Engineer: The target is a glycosyl transferase from Bacteroidales.

Target sequence: MKIKETLFYNNLKRCYFRMRAFLIPKRMYAHIKYYVLYHTKLSIDNPQTFDEKIWWLKLHYFNPLMTICTDKYLVRKYVEKCGLRDILNECYASFTSVDDIDIEKLPNEFFLKCNHLSGGNIICTKDNFDKEKIKKIFRPLLRNNFYYYGFEYNYKYIKPQIVIEKVLRPLDGSSLLDYKFMCFAGVPRLLFLDIGACDKDGGHSEHYYRNVYDMRFNLLEIKETRDNFLDDSIQKPKNFDYMIECAKILSKPFPHCRVDLYNVDGKVYFGEITFFHGSGYNHIEPHKADLEIGSWIPLDKSYPIKYGLEEVEKAFLKLTS

Starting binder sequence: MKVVFFKKDDKFYLQLYDDDGKPVKDLLFEIDKESGERMLKFFKKEFGDKVKDRFTVDERLFQ

Every structure and outcome here reflects how a prediction model sees the interface, and none is a laboratory measurement.

The first step is L16I+R38L, in the binder's second strand and its helix. How does it fare?

Analyst: It is a poorer predicted binder than the start, which remains the reference, meaning the best design so far. One change branches a side chain closer to the backbone and the other removes a positive charge. Neither design settles into a dependable position on the target, so there are no contacts to explain the loss or divide the blame.

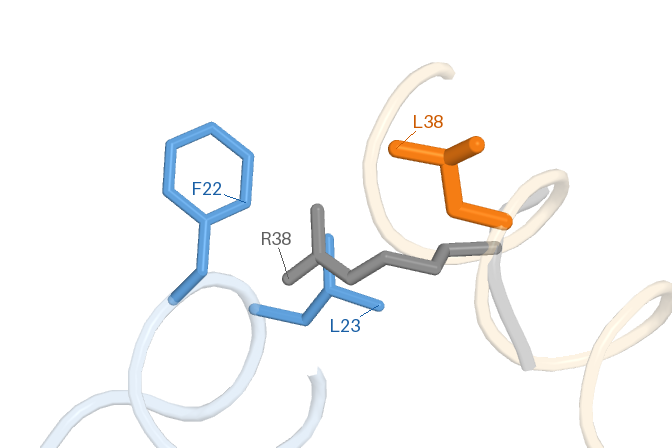
R38L near target F22 and L23, with the old binder overlaid on the new pose, the old side chain gray, the new one orange and target residues blue. The close-ups each come from a single predicted structure, whose polar contacts are dashed; only those that persist from model to model count as bonds in the text.

Engineer: What about L27M, in a binder loop?

Analyst: That outperforms the start in silico and becomes the reference. With leucine the model could not place the binder reliably. Now it can, and M27 lies against H31, I32 and Y35 on a target helix. Methionine is longer and more flexible than leucine, which probably lets it fit along those rings and the isoleucine.

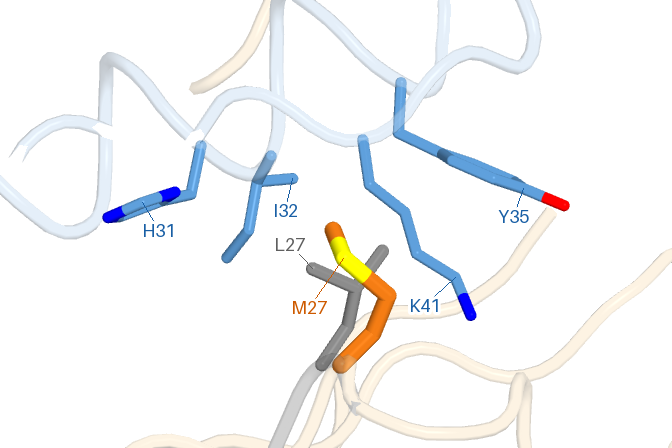
L27M with target H31, I32, Y35 and K41.

Engineer: Keeping M27, what does L16Y do in the second strand?

Analyst: The variant is less likely to bind, by the model. In the reference, binder L16 rests against target Y35, and with tyrosine the binder has no well-defined placement. Two aromatic rings can pair favorably, but the space here may be too tight for a larger side chain with a polar tip. Leucine stays.

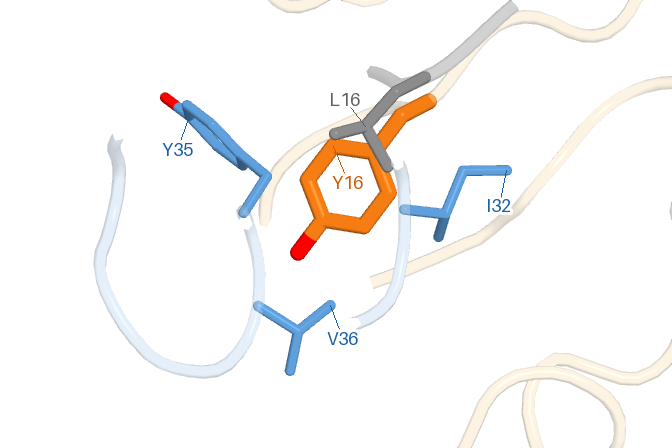
L16Y with target I32, Y35 and V36.

Engineer: And D26H, in the loop just before the methionine?

Analyst: A predicted loss, so it is not kept. Binder D26 sits against target K41 and forms a salt bridge with it. Histidine is mostly uncharged at neutral pH and cannot offer the same pairing. The model becomes unsure of the whole arrangement, plausibly because that attraction helped position the loop.

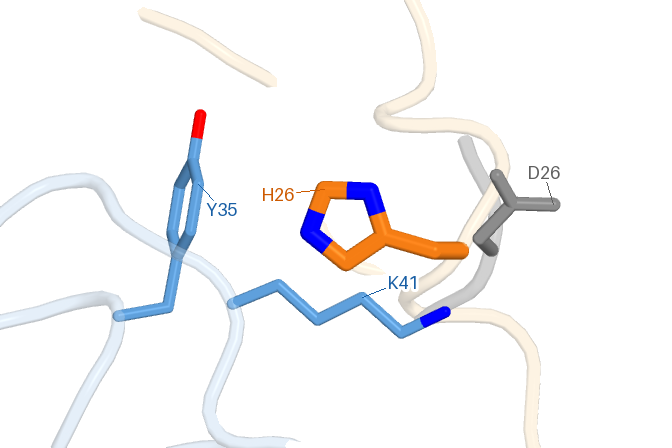
D26H with target Y35 and K41.

Engineer: How does L61D, near the binder's C-terminus, compare?

Analyst: It underperforms the reference in silico. Binder L61 contacts target Y16 and R20, whereas the aspartate variant finds no reliable pose. An acid near an arginine may look attractive, but the leucine probably supplies nonpolar surface for the tyrosine ring and the arginine's carbon chain, which a short, charged group does badly. L61 remains.

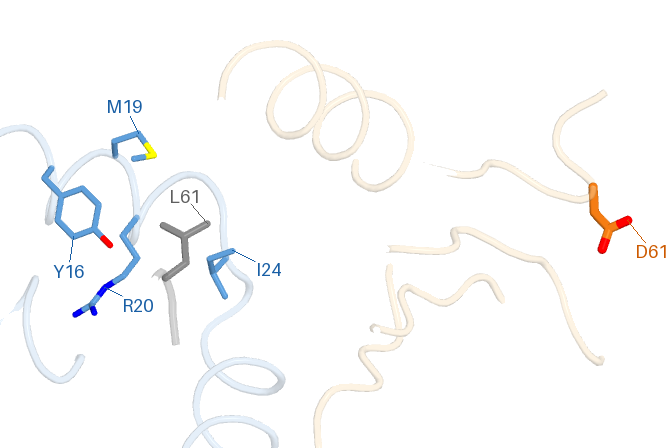
L61D overlaid on the earlier design's pose, with target Y16, M19, R20 and I24.

Engineer: R38K keeps the positive charge on the binder's helix. What is the result?

Analyst: A poorer predicted binder, and we keep the arginine. Binder R38 lies against target F22 and donates a hydrogen bond to its backbone. With lysine, the docking is uncertain. Charge alone seems insufficient, and the reach and flat, hydrogen-bonding end of arginine may be what suit this spot.

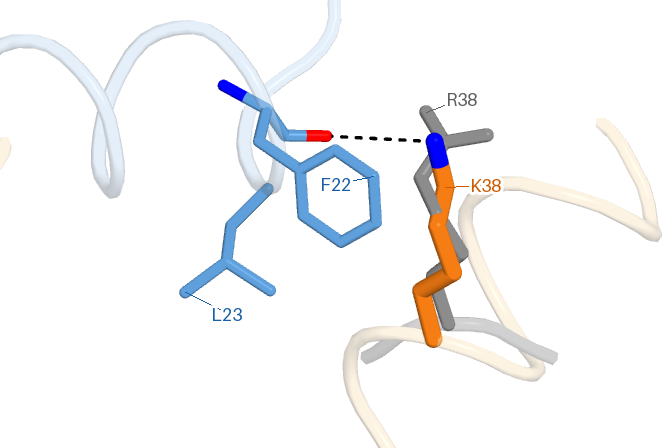
R38K with target F22 and L23.

Engineer: What happens with M1A, at the binder's N-terminus?

Analyst: By the model, binding becomes less likely. Although it is the first residue of the chain, M1 is part of the interface, touching target Y35, V36 and H39. Alanine leaves only a methyl group, presumably too short to cover that patch, and the pose is no longer well defined. The reference stands.

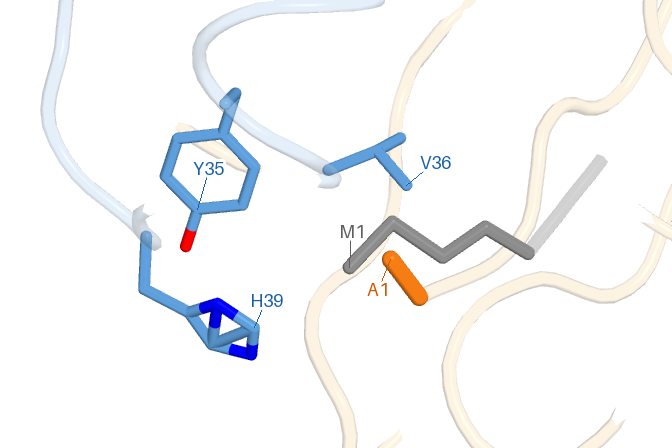
M1A with target Y35, V36 and H39.

Engineer: How about F29I, in the binder's third strand?

Analyst: The prediction is essentially unchanged, so the reference keeps its phenylalanine. Binder F29 meets target M28, H31 and I32. Isoleucine holds on to H31 and I32 but no longer reaches M28, and the salt bridge between binder D26 and target K41 also disappears. A smaller hydrophobic side chain appears adequate here, and that bridge is evidently not essential in every variant.

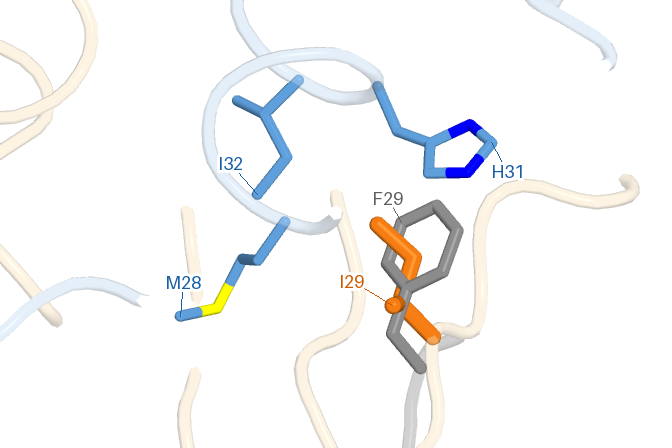
F29I with target M28, H31 and I32.

Engineer: What does F62A do in the binder's C-terminal loop?

Analyst: It brings a large predicted loss and is set aside. The ring of binder F62 nestles against target I24, Y29 and I32, and with alanine the model cannot settle on a placement. That suggests F62 is a hydrophobic anchor, filling a space between those side chains that a methyl group would leave mostly empty.

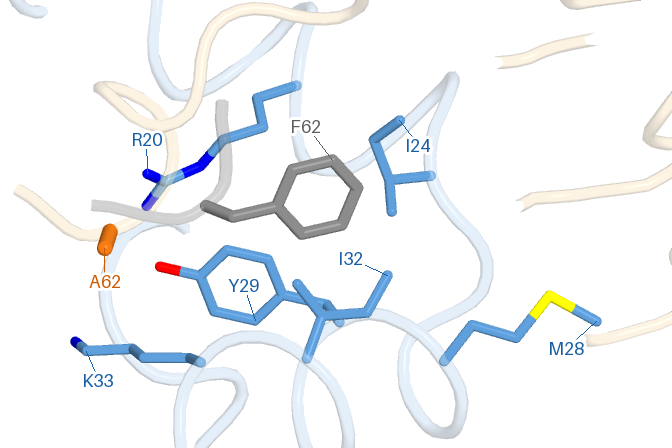
F62A with target R20, I24, M28, Y29, I32 and K33.

Engineer: Back in the second strand, how does L16F come out?

Analyst: It underperforms in silico, and L16 stays. The leucine's contact with target Y35 gives way to an uncertain pose, as it did with tyrosine. Phenylalanine has no hydroxyl, so polarity cannot be the whole explanation for that earlier result. The bulk or flat shape of the ring is the likelier problem.

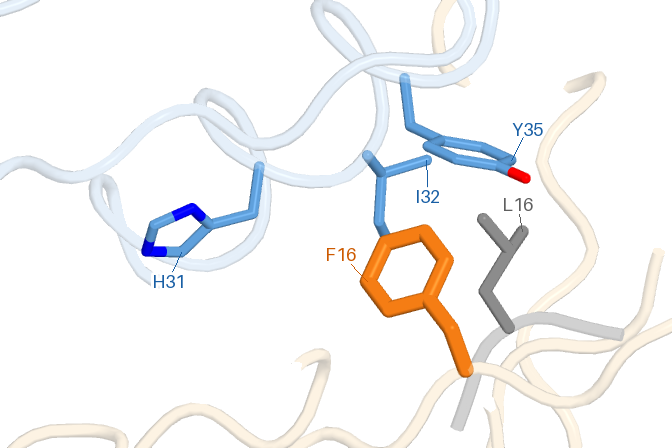
L16F with target H31, I32 and Y35.

Engineer: And K25W, in the same binder loop as D26 and M27?

Analyst: This is a poorer predicted binder, so lysine is retained. Binder K25 has no consistent contact with the target, yet the tryptophan variant lacks a dependable pose. The contacts do not explain this one. A bulky ring might alter the loop that presents its neighbors, but that is conjecture.

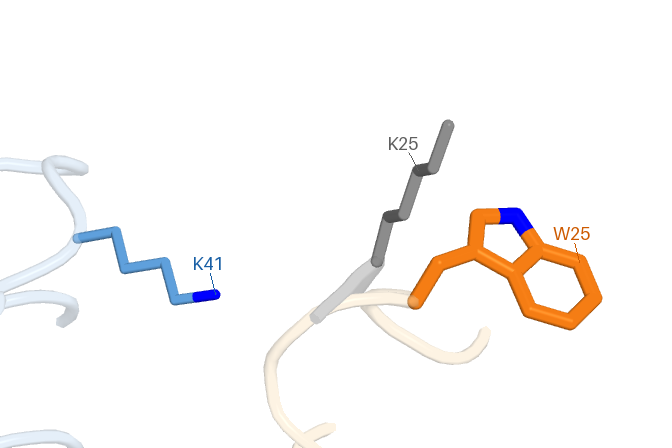
K25W with target K41.

Engineer: What comes of L16R+V24I, one in the binder's second strand and one in the following loop?

Analyst: The pair is far less likely to bind, by the model, and neither change is kept. Binder L16 and V24 both lean on target Y35 in the reference, while the variant cannot be placed with confidence. Arginine adds length and charge, and isoleucine adds a carbon, so either could crowd the tyrosine. Their effects cannot be separated.

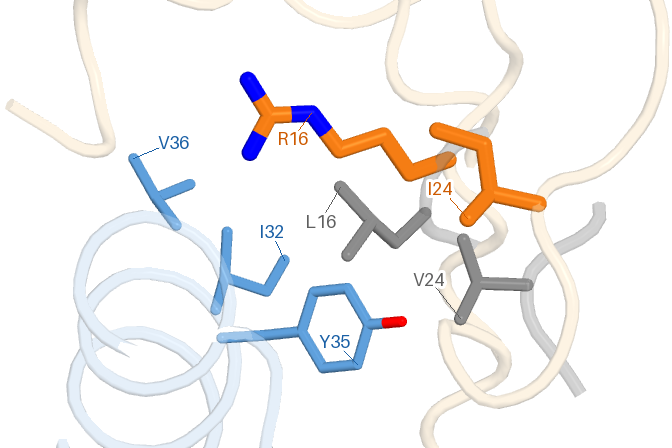
L16R+V24I with target I32, Y35 and V36.

Engineer: How does Q63L fare, at the very end of the binder?

Analyst: It is a much better predicted binder and becomes the new reference. Binder Q63 only grazes target R20, Y29 and K33, while leucine settles against target V36, a natural nonpolar partner.

The interface shifts elsewhere too. Binder F43 now contacts target L23, and binder F62 reaches target M28. In exchange, binder D26 loses its salt bridge to target K41, binder F29 leaves target I32, and binder L61 leaves target R20. The gain may therefore come from a better overall seating as well as from the leucine itself.

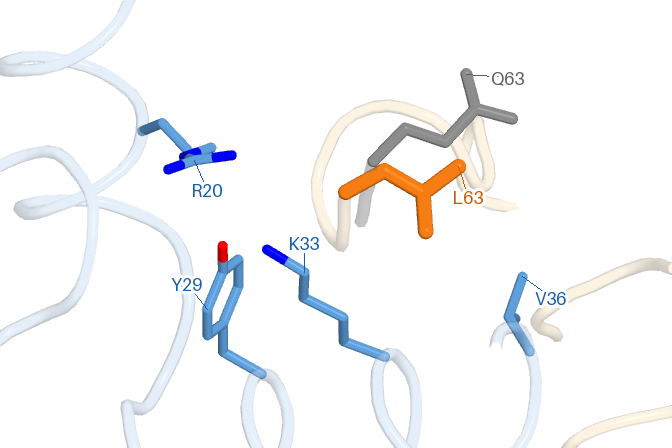
Q63L with target R20, Y29, K33 and V36.

Engineer: With L63 carried forward, what about M27V in the binder's loop?

Analyst: That underperforms the reference by a wide margin in silico. Binder M27 spans target H31 and Y35 at this stage, and the shorter valine keeps only Y35. Binder F29 regains target I32, but binder F62 loses target M28 and binder L63 loses target V36. Methionine's reach seems to help seat even the C-terminal end, and it stays.

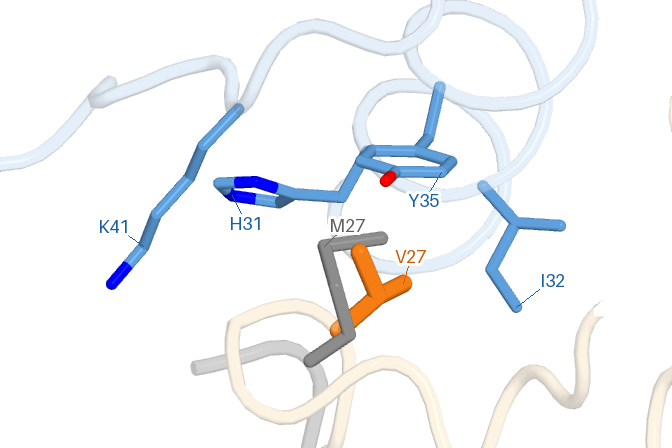
M27V with target H31, I32, Y35 and K41.

Engineer: What does F47K+E59V give, in the binder's helix and C-terminal loop?

Analyst: A large predicted gain, and both changes enter the reference. Binder position 47 makes no lasting target contact as either phenylalanine or lysine. Binder E59 makes none either, and valine just brushes target I32 and V36. Replacing an acid near that nonpolar patch could help, as could a lysine if position 47 faces solvent. Such light contact does not account for so large a gain, and neither change can be credited alone.

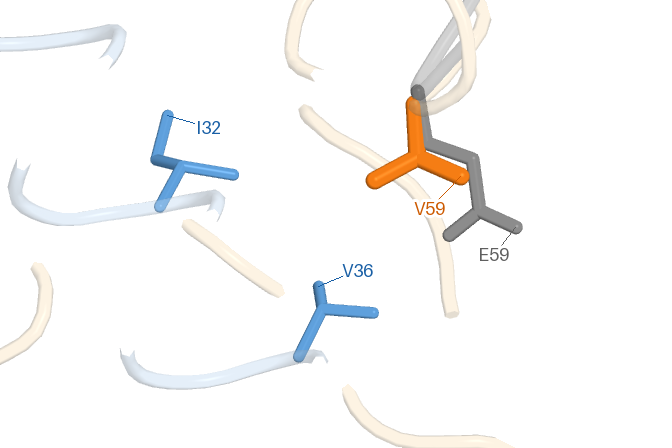
E59V with target I32 and V36.

Engineer: And M27L+R38L, in the binder's loop and helix, on top of that?

Analyst: The result is a far poorer predicted binder, so the reference holds. Binder M27 lies along target H31, I32 and Y35, and binder R38 both touches target F22 and hydrogen-bonds to its backbone. With the two leucines, no reliable pose remains. Leucine at 27 was already less favored than methionine, and its side chain cannot make that hydrogen bond at 38. Both may contribute, in unknown proportions.

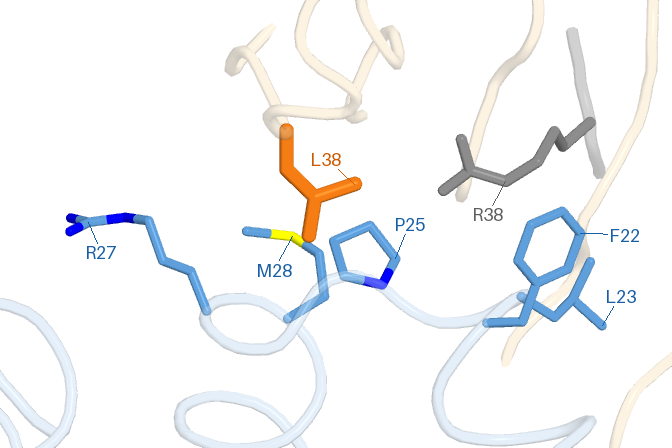
R38L overlaid on the earlier design's pose, with target F22, L23, P25, R27 and M28.

Engineer: Which design is best overall?

Analyst: The one carrying L27M+F47K+E59V+Q63L. It is a far better predicted binder than the start, and its modelled interface is confident.

Final binder sequence: MKVVFFKKDDKFYLQLYDDDGKPVKDMLFEIDKESGERMLKFFKKEKGDKVKDRFTVDVRLFL

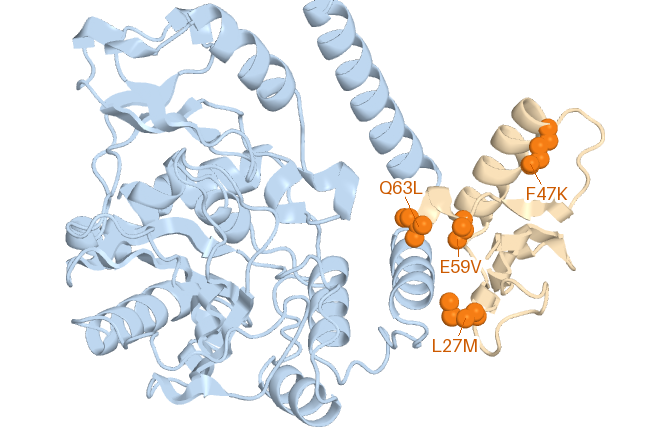
The whole final complex, with the target pale blue, the binder pale orange and side chains that differ from the start as orange spheres.

Engineer: What does this target want from a binder?

Analyst: The predictions favor broad hydrophobic coverage of its helical surface. Around target H31, I32 and Y35, that means a long, flexible methionine at binder 27. Binder L16 and V24 also meet Y35, and binder M1 extends the coverage to target V36 and H39. At binder 29, phenylalanine and isoleucine do about equally well.

At the C-terminal end, the predictions favor leucine at 61 against target Y16 and I24, a large ring at 62 against target I24, M28 and I32, and leucine at 63 against target K33 and V36, with its backbone hydrogen-bonded to K33. K47 and V59 are supported only as a pair. Binder M39, F42 and F43 cover target L23, and binder L14 and I31 meet target M28, though none of these five is varied.

Among polar contacts, the model prefers arginine at binder 38 for the backbone of target F22, and aspartate at 26 for target K41, whose salt bridge comes and goes but is present in the final design. It disfavors alanine at binder 1 or 62, valine or leucine at 27, aromatic rings at 16, tryptophan at 25, histidine at 26, lysine at 38 and aspartate at 61.